# Fitting an antibody Fv to a DUF982 domain-containing protein

The site on this Rhizobiaceae DUF982 domain-containing protein posed a mixed chemical problem. A helical surface placed a tryptophan and small nonpolar side chains beside charged ones, while an adjoining loop offered backbone groups for hydrogen bonding. A binder had to cover the greasy patch while accommodating its polar neighbours.

Target sequence: MLVNRWEKPLILERDGLRVTITSTEEGVNWLAHEPGQANQAWQHAWQTCRAVHEGRLPAEEARSAVLLAAANRRH

Starting Fv, heavy and light variable domains: VH: EVQLVQSGAEVKKPGESLKISCKGSGYDFTDYFIAWVRQMPGKGLEWMGMIIPFFLQARYSPSFQGQVTISADKSITTAYLQWSSLKASDTAMYYCARTMENLKRTLAYWGQGTLVTVSS VL: DIVMTQTPLSSPVTLGQPASISCRSSQSVDYDEDDIYLSWLQQRPGQPPRLLIYKASNRFSGVPDRFSGSGAGTDFTLKISRVEAEDVGVYYCMQVYKLPLTFGGGTKVEIK

Modelled complex:
């Protein structure tokens, strides 16, 4: 079973706690716990993770998209 | 037309296993989340968790974590809820629900429900 | 967990009269001005739940315009402008802001 791992992890936040994310699959889990799903950055990250999962994009595209979604979340 | 068709009513004894199903049709099964919701007799609604069919990832309410397994089979567009060992307190109506497009937590389409009765 | 509290528990209403149902959340369910993660569901006797309102005030497809939702932050209201016989049932608010998703305790609307 292939895991879409990233070269560099992301350090994100969930419910005030540090979350280290190392793969597209872990990025999906973070996205699923986030509100703001109508947000364009969230939707883009979601679709990018799907494309990576299907082998249509490299895993690093999902990392970049998840990072952008985290950067655009409400404070 | 979006439809969620659940498996039929079940009468079981404590300690037995059970797997109930929710078959989706009329849409691309992997584009949406499927939630499971419990309604105990005469009571309100409780969110048990959800499956993300595209990734086959399940997420659980803390109240149900370790109590049930949520899964899916993409090839037959079906989500499942399963118990390894039923208790009398599992007697309830169980609904599956599909999310809206672009609102992955808003439960827009509901199955007809599966009544599970667990008694000696 | 976000606790959702509904009032009243029961709302007997004369046919054709308005009904108003209140829902309060233990913390804000607003992501921003346009993204309020509060839904309203209707459950008619013997039927599964049905989505009425999403994002606090948006009617779902096929929902009559006599149903309206309002509110923000922690205080939300569902109104039925003119209750019809088919509106009998239990109404639930539901927050979809934070996992686990949680429901209000329900409000029974009945014709008196």
């Amino acid at each position: 079973m292939l895991v879409n791992r990233w070269e560099k992890p992301l350090i994100l936040e969930r419910d005030g706690l540090r979350v280290t994310i190392t793969s597209t699959e872990e990025g999906v889990n973070w996205l699923a716990h986030e509100p703001g799903q109508a947000n364009q950055a969230w939707q883009h990250a979601w679709q990018t993770c799907r494309a990576v999962h299907e082998g249509r994009l490299p895993a690093e595209e999902a990392r970049s998209a998840v990072l952008l979604a985290a950067a655009n979340r409400r404070h | 037309e979006v439809q969620l068709v659940q498996s039929g009513a079940e009468v079981k004894k404590p300690g037995e296993s059970l797997k109930i199903s929710c078959k989706g049709s009329g849409y691309d099964f992997t584009d949406y989340f499927i939630a499971w919701v419990r309604q105990m007799p005469g009571k309100g609604l409780e969110w048990m968790g959800m499956i993300i069919p595209f990734f086959l990832q399940a997420r659980y309410s803390p109240s149900f974590q370790g109590q049930v397994t949520i899964s899916a089979d993409k090839s037959i567009t079906t989500a499942y809820l399963q118990w390894s060992s039923l208790k009398a307190s599992d007697t309830a109506m169980y609904y599956c629900a599909r999310t809206m497009e672009n609102l992955k937590r808003t439960l827009a389409y509901w199955g007809q429900g599966t009544l599970v009765t667990v008694s000696s | 967990d976000i606790v959702m509290t509904q009032t009243p528990l029961s709302s007997p209403v004369t046919l054709g009269q308005p009904a108003s149902i209140s829902c309060r959340s233990s913390q804000s369910v607003d992501y921003d001005e346009d993204d309020i993660y509060l839904s309203w569901l209707q459950q008619r006797p013997g039927q599964p739940p049905r989505l009425l309102i999403y994002k606090a005030s948006n009617r779902f497809s096929g929902v009559p315009d006599r149903f309206s939702g309002s509110g923000a932050g922690t205080d939300f209201t569902l109104k039925i402008s003119r209750v019809e016989a088919e509106d009998v049932g239990v109404y639930y608010c539901m927050q979809v802001y934070k996992l686990p998703l949680t429901f209000g305790g329900g409000t029974k609307v009945e014709i008196k």

All structures and binding effects described here were computed, and none was measured. Numbering is sequential along each chain and follows no antibody scheme.

In the starting model, heavy F33, I52, F55 and K104 gathered around target W46, and heavy D31 formed a salt bridge with target R50. Heavy R105, light Y31 and light Y37 hydrogen-bonded to the target backbone. Each step applied one or more swaps to the best design so far, called the reference.

## Step 1: heavy F to R at position 33 and F to S at 54, light D to N at 32

Predicted binding was greatly diminished by these swaps, and the starting design remained the reference. Heavy F33 had rested against target W46 and heavy F54 against target R50, H53 and E54, while light D32 only grazed target R74. The variant could not be placed reliably. Losing both rings was a plausible cause, but no swap was isolated.

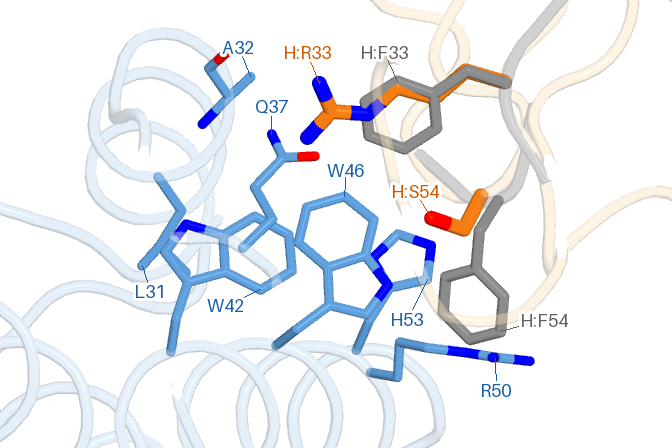
Heavy F to S at position 54 and F to R at 33 are laid onto the reference pose near target L31, A32, Q37, W42, W46, R50 and H53, with old side chains gray, new ones orange and target residues blue. Throughout, dashed lines are the polar contacts of just the one model drawn; the description keeps to bonds found in a majority of the models.

## Step 2: heavy F to D at position 54, Q to L at 57 and K to L at 104

Benchmarked against the reference, this variant ranked about equally for predicted binding and was not kept. Heavy D54 traded ring packing for a salt bridge to target R50 and a backbone hydrogen bond with target H53, but approached the like charge of target E54. Heavy L57 exchanged a bond to the target E25 backbone for contact with target N29, and heavy L104 still met target W42 and W46. Gains and losses may have cancelled.

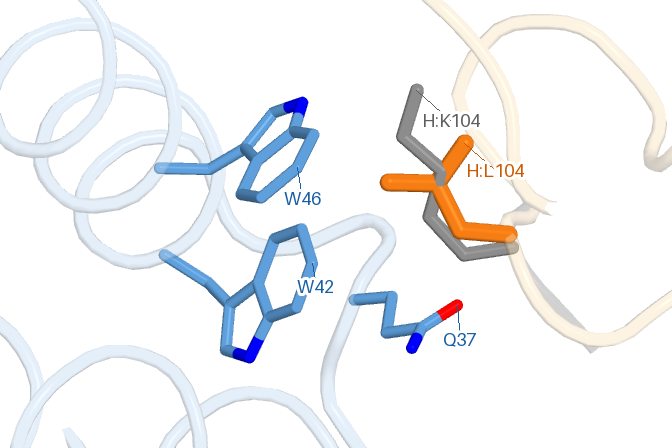
Heavy K to L at position 104 is shown with target Q37, W42 and W46.

## Step 3: heavy T to Y at position 30

This swap seemed to hurt modelled binding and was dropped. Heavy T30 had brushed target R50, and the larger tyrosine only skimmed target R50 and E54. Target R50 gained a salt bridge with heavy D28 but lost its packing with heavy F55, possibly a poor exchange.

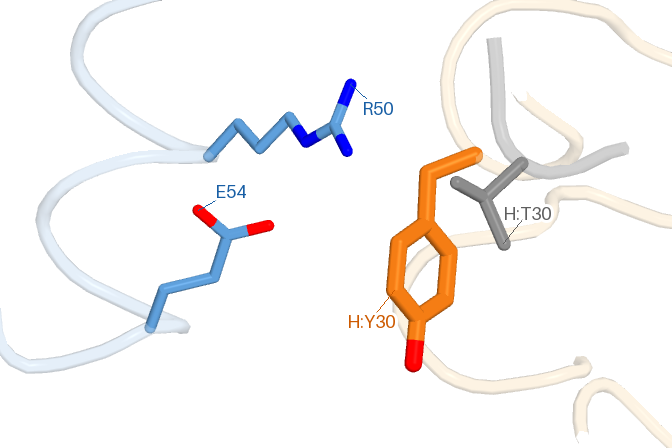
Heavy T to Y at position 30 is shown with target R50 and E54.

## Step 4: heavy N to R at position 102

The arginine variant was predicted to bind more loosely than the reference and was set aside. Heavy N102 had lightly touched target Q37, A38 and Q43, whereas arginine found no lasting partner. Heavy L103 gained contact with target W42, but heavy K104 lost that contact and its bond to target Q37, and heavy R105 lost its bond to target H33. The cost probably came from disturbing these neighbours.

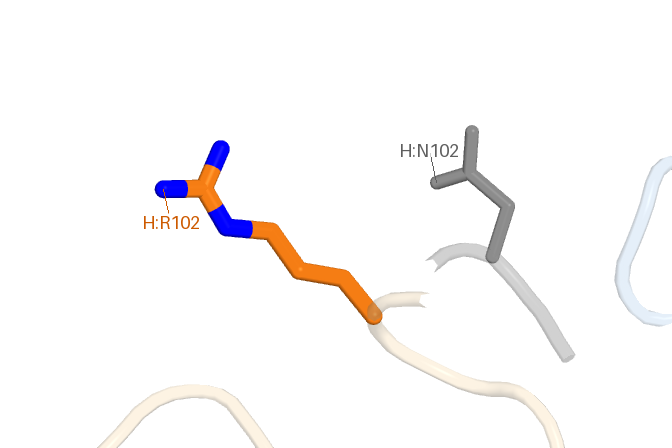
Heavy N to R at position 102 is shown with the old binder laid onto the new pose and no target residue close enough to draw.

## Step 5: heavy F to Y at position 55

Computed affinity was far lower with tyrosine, and the reference stood. Heavy F55 had nestled among target V28, W46, C49, R50 and H53, and the variant yielded no trustworthy arrangement. Tyrosine adds only a hydroxyl, which suggested that this largely nonpolar pocket lacked either room or a hydrogen-bond partner for it.

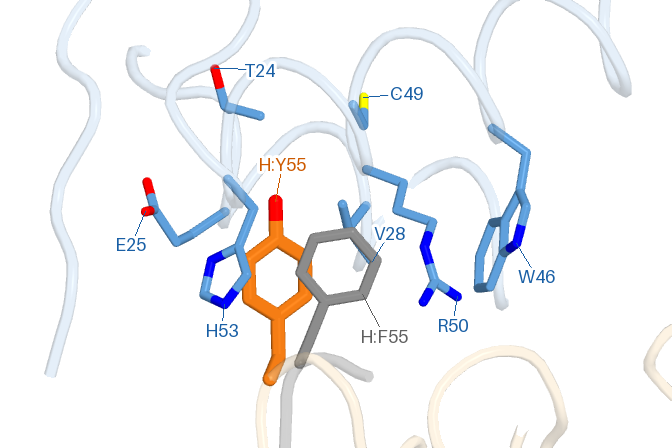
Heavy F to Y at position 55 is shown with target V28, W46, C49, R50 and H53.

## Step 6: heavy F to L at position 33 and F to D at 54, light D to M at 35

Introduced together, these swaps severely impaired predicted binding and were discarded. They removed the rings facing target W46 and target R50, H53 and E54; light D35 had scarcely reached target A38. No dependable complex emerged. Since heavy D54 had been tolerated in step 2, suspicion fell on heavy L33, without proof.

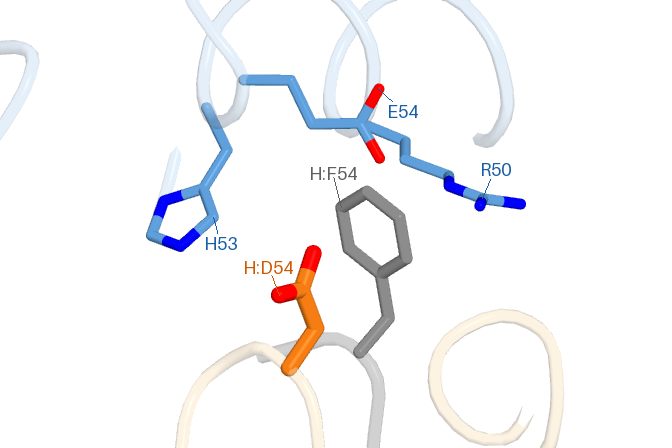
Heavy F to D at position 54 is shown with target R50, H53 and E54.

## Step 7: heavy Q to M at position 57

Predicted binding was enhanced by this swap, and the variant became the reference. Heavy Q57 had hydrogen-bonded to the backbone of target E25, whereas methionine lay against target V28 and N29. A flexible nonpolar chain covering this helix was apparently worth more than a polar bond for which water could compete.

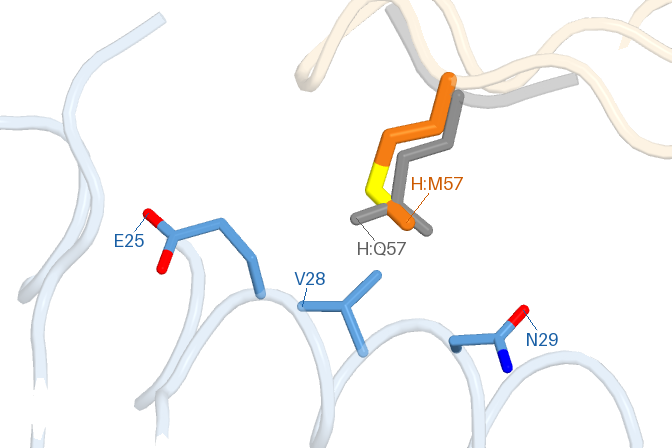
Heavy Q to M at position 57 is shown with target E25, V28 and N29.

## Step 8: heavy F to E at position 54 and N to D at 102, light I to T at 36

This variant ranked above the reference for predicted binding, and all three swaps were carried forward. Heavy E54 kept the ring's packing partners, adding a salt bridge to target R50 and a backbone hydrogen bond with target H53, despite the nearby negative charge of target E54. Heavy D102 gained a bond through its backbone to target Q43, while light position 36 stayed out of regular contact. Heavy T30 also bonded to target R50. The added polar contacts may have helped, but credit could not be divided.

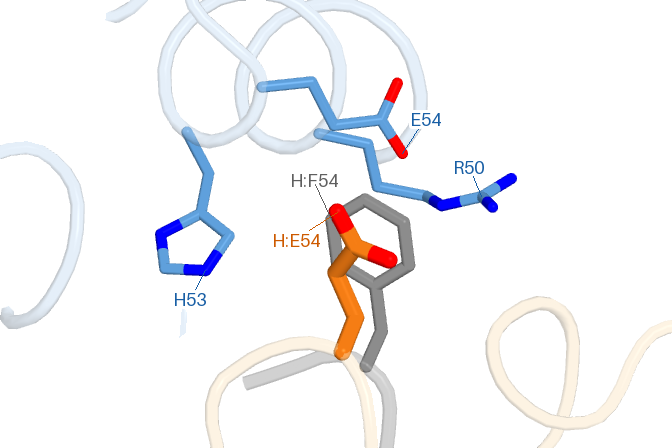
Heavy F to E at position 54 is shown with target R50, H53 and E54.

## Step 9: heavy D to T at position 28, F to W at 33 and E to F at 54

This combination was predicted to bind more tightly than the reference and replaced it. Heavy W33 retained contact with target W46 and also reached target A32. The restored heavy F54 packed without the glutamate's polar bonds, and heavy position 28 had no persistent partner before or after. The new bonds from heavy T30 and D102 disappeared. Broader coverage by tryptophan plausibly outweighed these losses, although that swap was not tested alone.

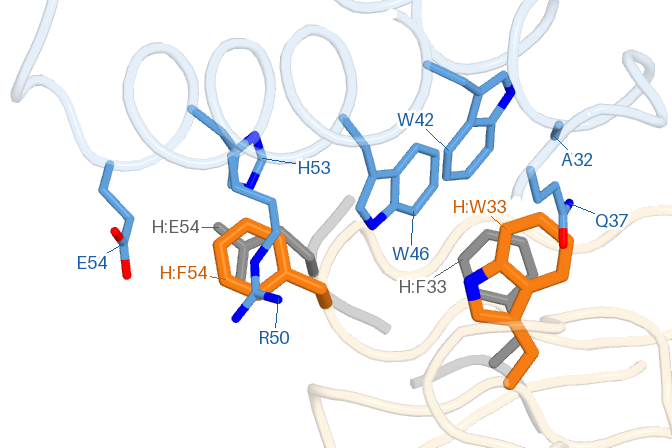
Heavy E to F at position 54 and F to W at 33 are shown with target A32, W42, W46, R50, H53 and E54.

## Step 10: heavy F to Y at position 54 and D to I at 102, light K to R at 98

These swaps seemed to hurt computed binding and were not retained. Heavy Y54 added a hydrogen bond to target E54, and heavy I102 settled against target Q43. Light R98 kept the salt bridge to target D15 and added one to target E34, but approached the positive target R14 and R73. Light Y31 lost its hold on target R74. Any of the swaps might have contributed to the decline.

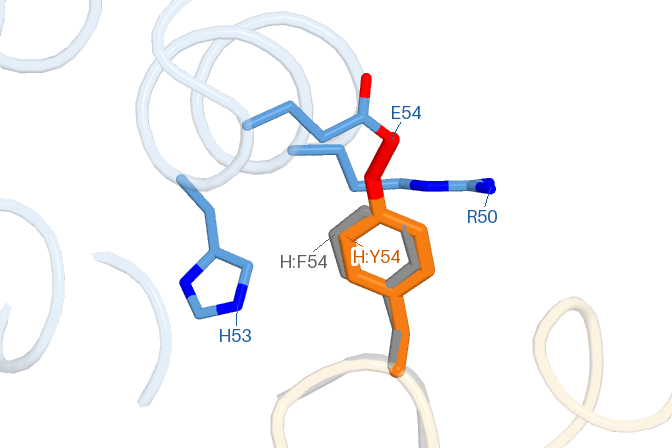
Heavy F to Y at position 54 is shown with target R50, H53 and E54.

## Step 11: heavy F to Y at position 54

With this swap alone, expected affinity was far lower, so the reference stayed. The ring still met target R50, H53 and E54 and gained a hydrogen bond to the last, so the contacts did not explain the loss. The milder decline in step 10 hinted that its other swaps had partly compensated.

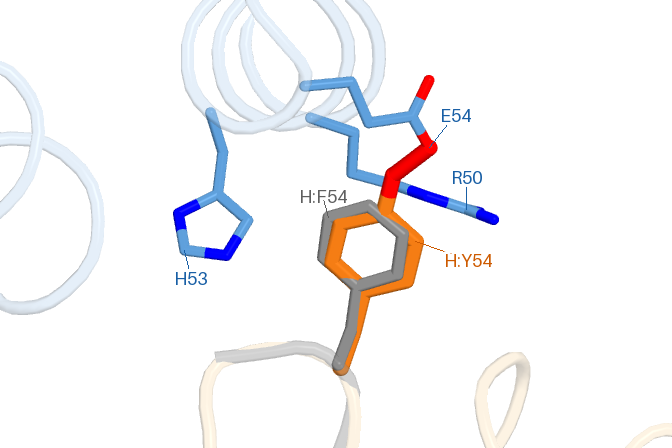
The lone swap of heavy F to Y at position 54 is shown with target R50, H53 and E54.

## Step 12: heavy W to I at position 33

When introduced alone, isoleucine sharply impaired predicted binding and was rejected. Heavy W33 had spanned target A32 and W46, whereas the shorter, branched chain held no stable contact. New packing between heavy R105 and target Q37 did not make up for it. The position appeared to need a large ring's reach, consistent with steps 1 and 6.

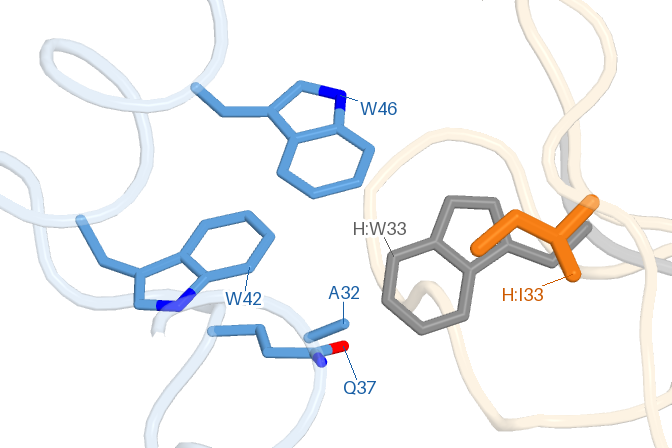
Heavy W to I at position 33 is shown with target A32, Q37, W42 and W46.

## Step 13: heavy W to F at position 33, M to Q at 57 and K to F at 104

Modelled binding was greatly diminished by this set, which was dropped. Heavy F33 no longer reached target A32, and heavy Q57 left target V28 and N29 for the target E25 backbone. Heavy F104 preserved the lysine's contacts with target Q37, W42 and W46. Reversing swaps from steps 7 and 9 was the likelier cause, though a cost from heavy F104 could not be excluded.

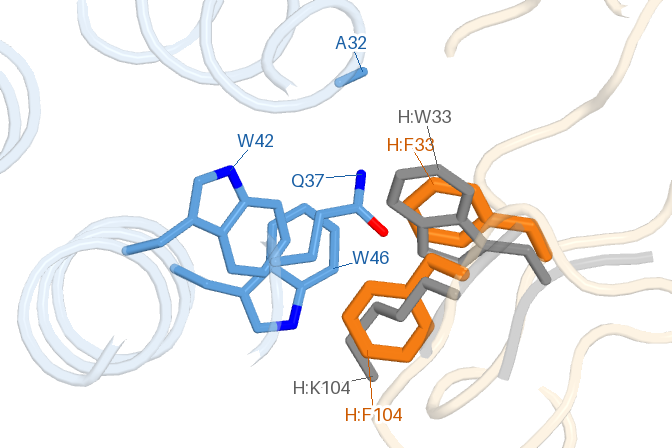
Heavy K to F at position 104 and W to F at 33 are shown with target A32, Q37, W42 and W46.

## Step 14: heavy D to N at position 31, F to L at 54 and L to V at 103

Against the reference, this variant ranked far lower for predicted binding and was not kept. The swaps removed the charge paired with target R50, replaced the ring beside target R50, H53 and E54, and shortened a residue that had grazed target Q37. Weaker engagement around target R50 was a reasonable guess, but there was no credible complex to inspect.

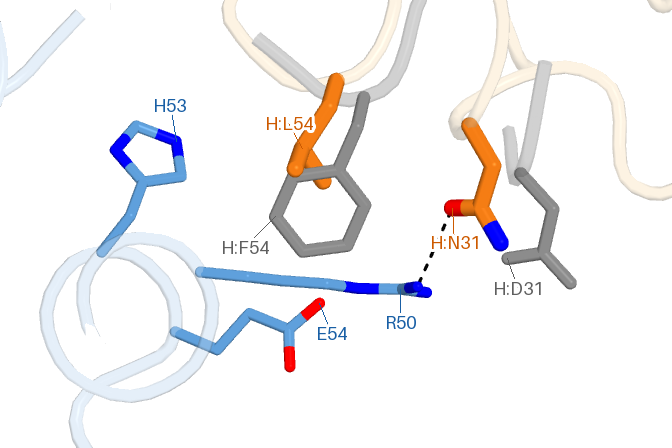
Heavy F to L at position 54 and D to N at 31 are shown with target R50, H53 and E54.

## Step 15: heavy D to G at position 102

This swap seemed not to matter for predicted binding, and heavy D102 stayed. Aspartate had made only glancing contact with target Q37, A38 and Q43, and glycine still brushed target Q37 and Q43. The acidic side chain probably contributed little in this reference.

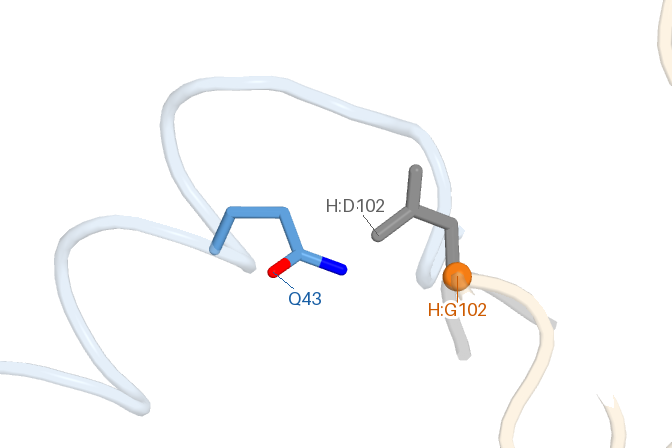
Heavy D to G at position 102 is shown with target Q43.

## Step 16: light Y to F at position 37

The phenylalanine variant was predicted to bind on par with the reference, which was retained. Removing the hydroxyl cost hydrogen bonds to the backbone of target P35 and Q37, along with packing against target G36, but the ring stayed on target P35. Those bonds may have only just repaid the cost of displacing water.

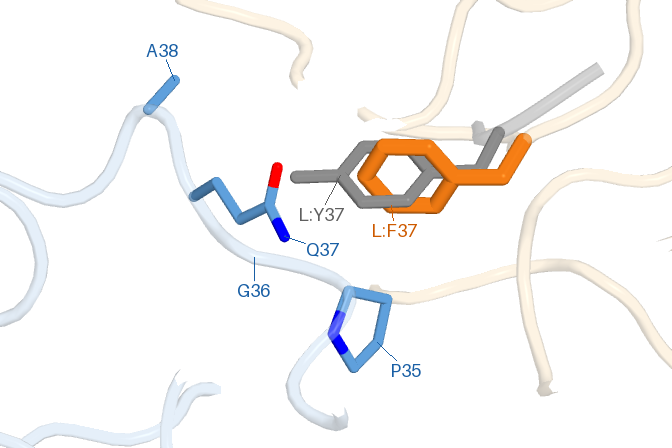
Light Y to F at position 37 is shown with target P35, G36, Q37 and A38.

## Step 17: heavy D to V at position 102 and K to P at 104, light Y to D at 37

Computed affinity was far lower for this variant, and it was discarded. The binder shifted: heavy V102 met target W46, heavy P104 moved to target A32 and P35, and light D37 merely skimmed target G36. Heavy F55 lost target W46, and heavy R105 lost bonds to target A32 and E34. Proline restricts the backbone and lacks an amide hydrogen, perhaps explaining the lost bond to target Q37, but removing the light-chain ring could also have mattered.

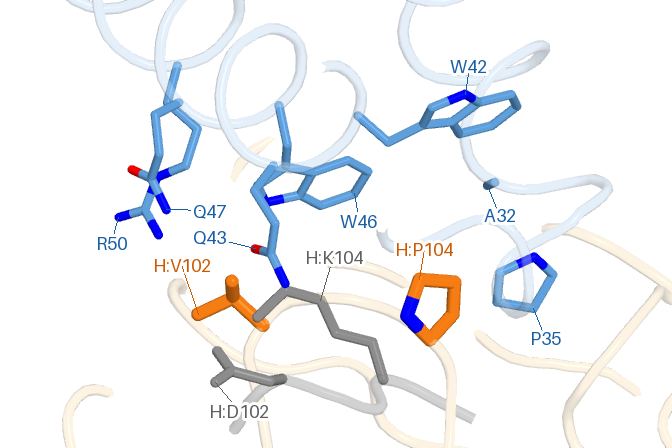
Heavy K to P at position 104 and D to V at 102 are shown with target A32, P35, W42, Q43 and W46.

## Step 18: heavy K to R at position 104

Introducing arginine had no appreciable effect on predicted binding, and heavy K104 stayed. Arginine kept the backbone bond to target Q37 and contact with target W42, and gained a hydrogen bond to target Q43. Lost packing against target Q37 and W46, with proximity to the positive target R50, may have offset that gain.

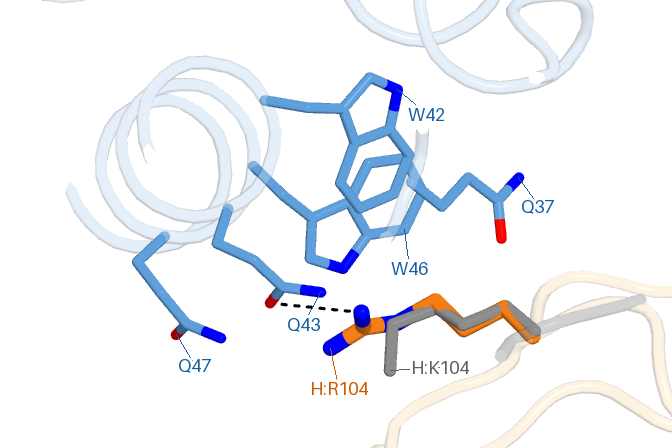
Heavy K to R at position 104 is shown with target Q37, W42, Q43, W46 and Q47.

## The resulting design and the site's preferences

The best design came from step 9 and ranked far above the start for predicted binding, with a confidently modelled interface. It carried heavy D to T at position 28, F to W at 33, Q to M at 57 and N to D at 102, plus light I to T at 36.

Final sequence: VH: EVQLVQSGAEVKKPGESLKISCKGSGYTFTDYWIAWVRQMPGKGLEWMGMIIPFFLMARYSPSFQGQVTISADKSITTAYLQWSSLKASDTAMYYCARTMEDLKRTLAYWGQGTLVTVSS VL: DIVMTQTPLSSPVTLGQPASISCRSSQSVDYDEDDTYLSWLQQRPGQPPRLLIYKASNRFSGVPDRFSGSGAGTDFTLKISRVEAEDVGVYYCMQVYKLPLTFGGGTKVEIK

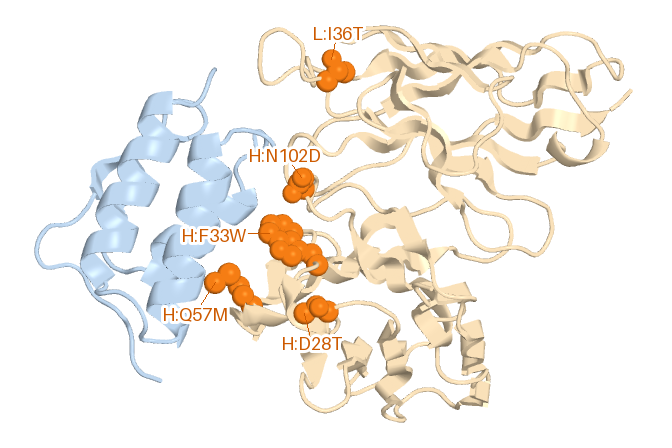
The whole final complex is shown with the target pale blue, the binder pale orange and side chains that differ from the start as orange spheres.

The predictions favored a nonpolar core around target W46 and V28: a large ring, preferably tryptophan, at heavy 33, phenylalanine at heavy 55 and methionine at heavy 57. Heavy 54, facing target R50 and H53, suited phenylalanine, although acidic residues were accommodated in some combinations.

Around that core, the favored model kept salt bridges from heavy D31 to target R50 and light K98 to target D15, and bonds from heavy R105 to the target backbone, none tested in isolation. Heavy 104 accepted lysine or arginine with its backbone bond to target Q37 intact, light 37 accepted tyrosine or phenylalanine against target P35, and heavy 102 accepted aspartate or glycine.

The predictions argued against tyrosine at heavy 30, 54 or 55, isoleucine at heavy 33, arginine at heavy 102 and, less certainly, proline at heavy 104. Overall, they rewarded close nonpolar fit on the target helices more dependably than extra hydrogen bonds.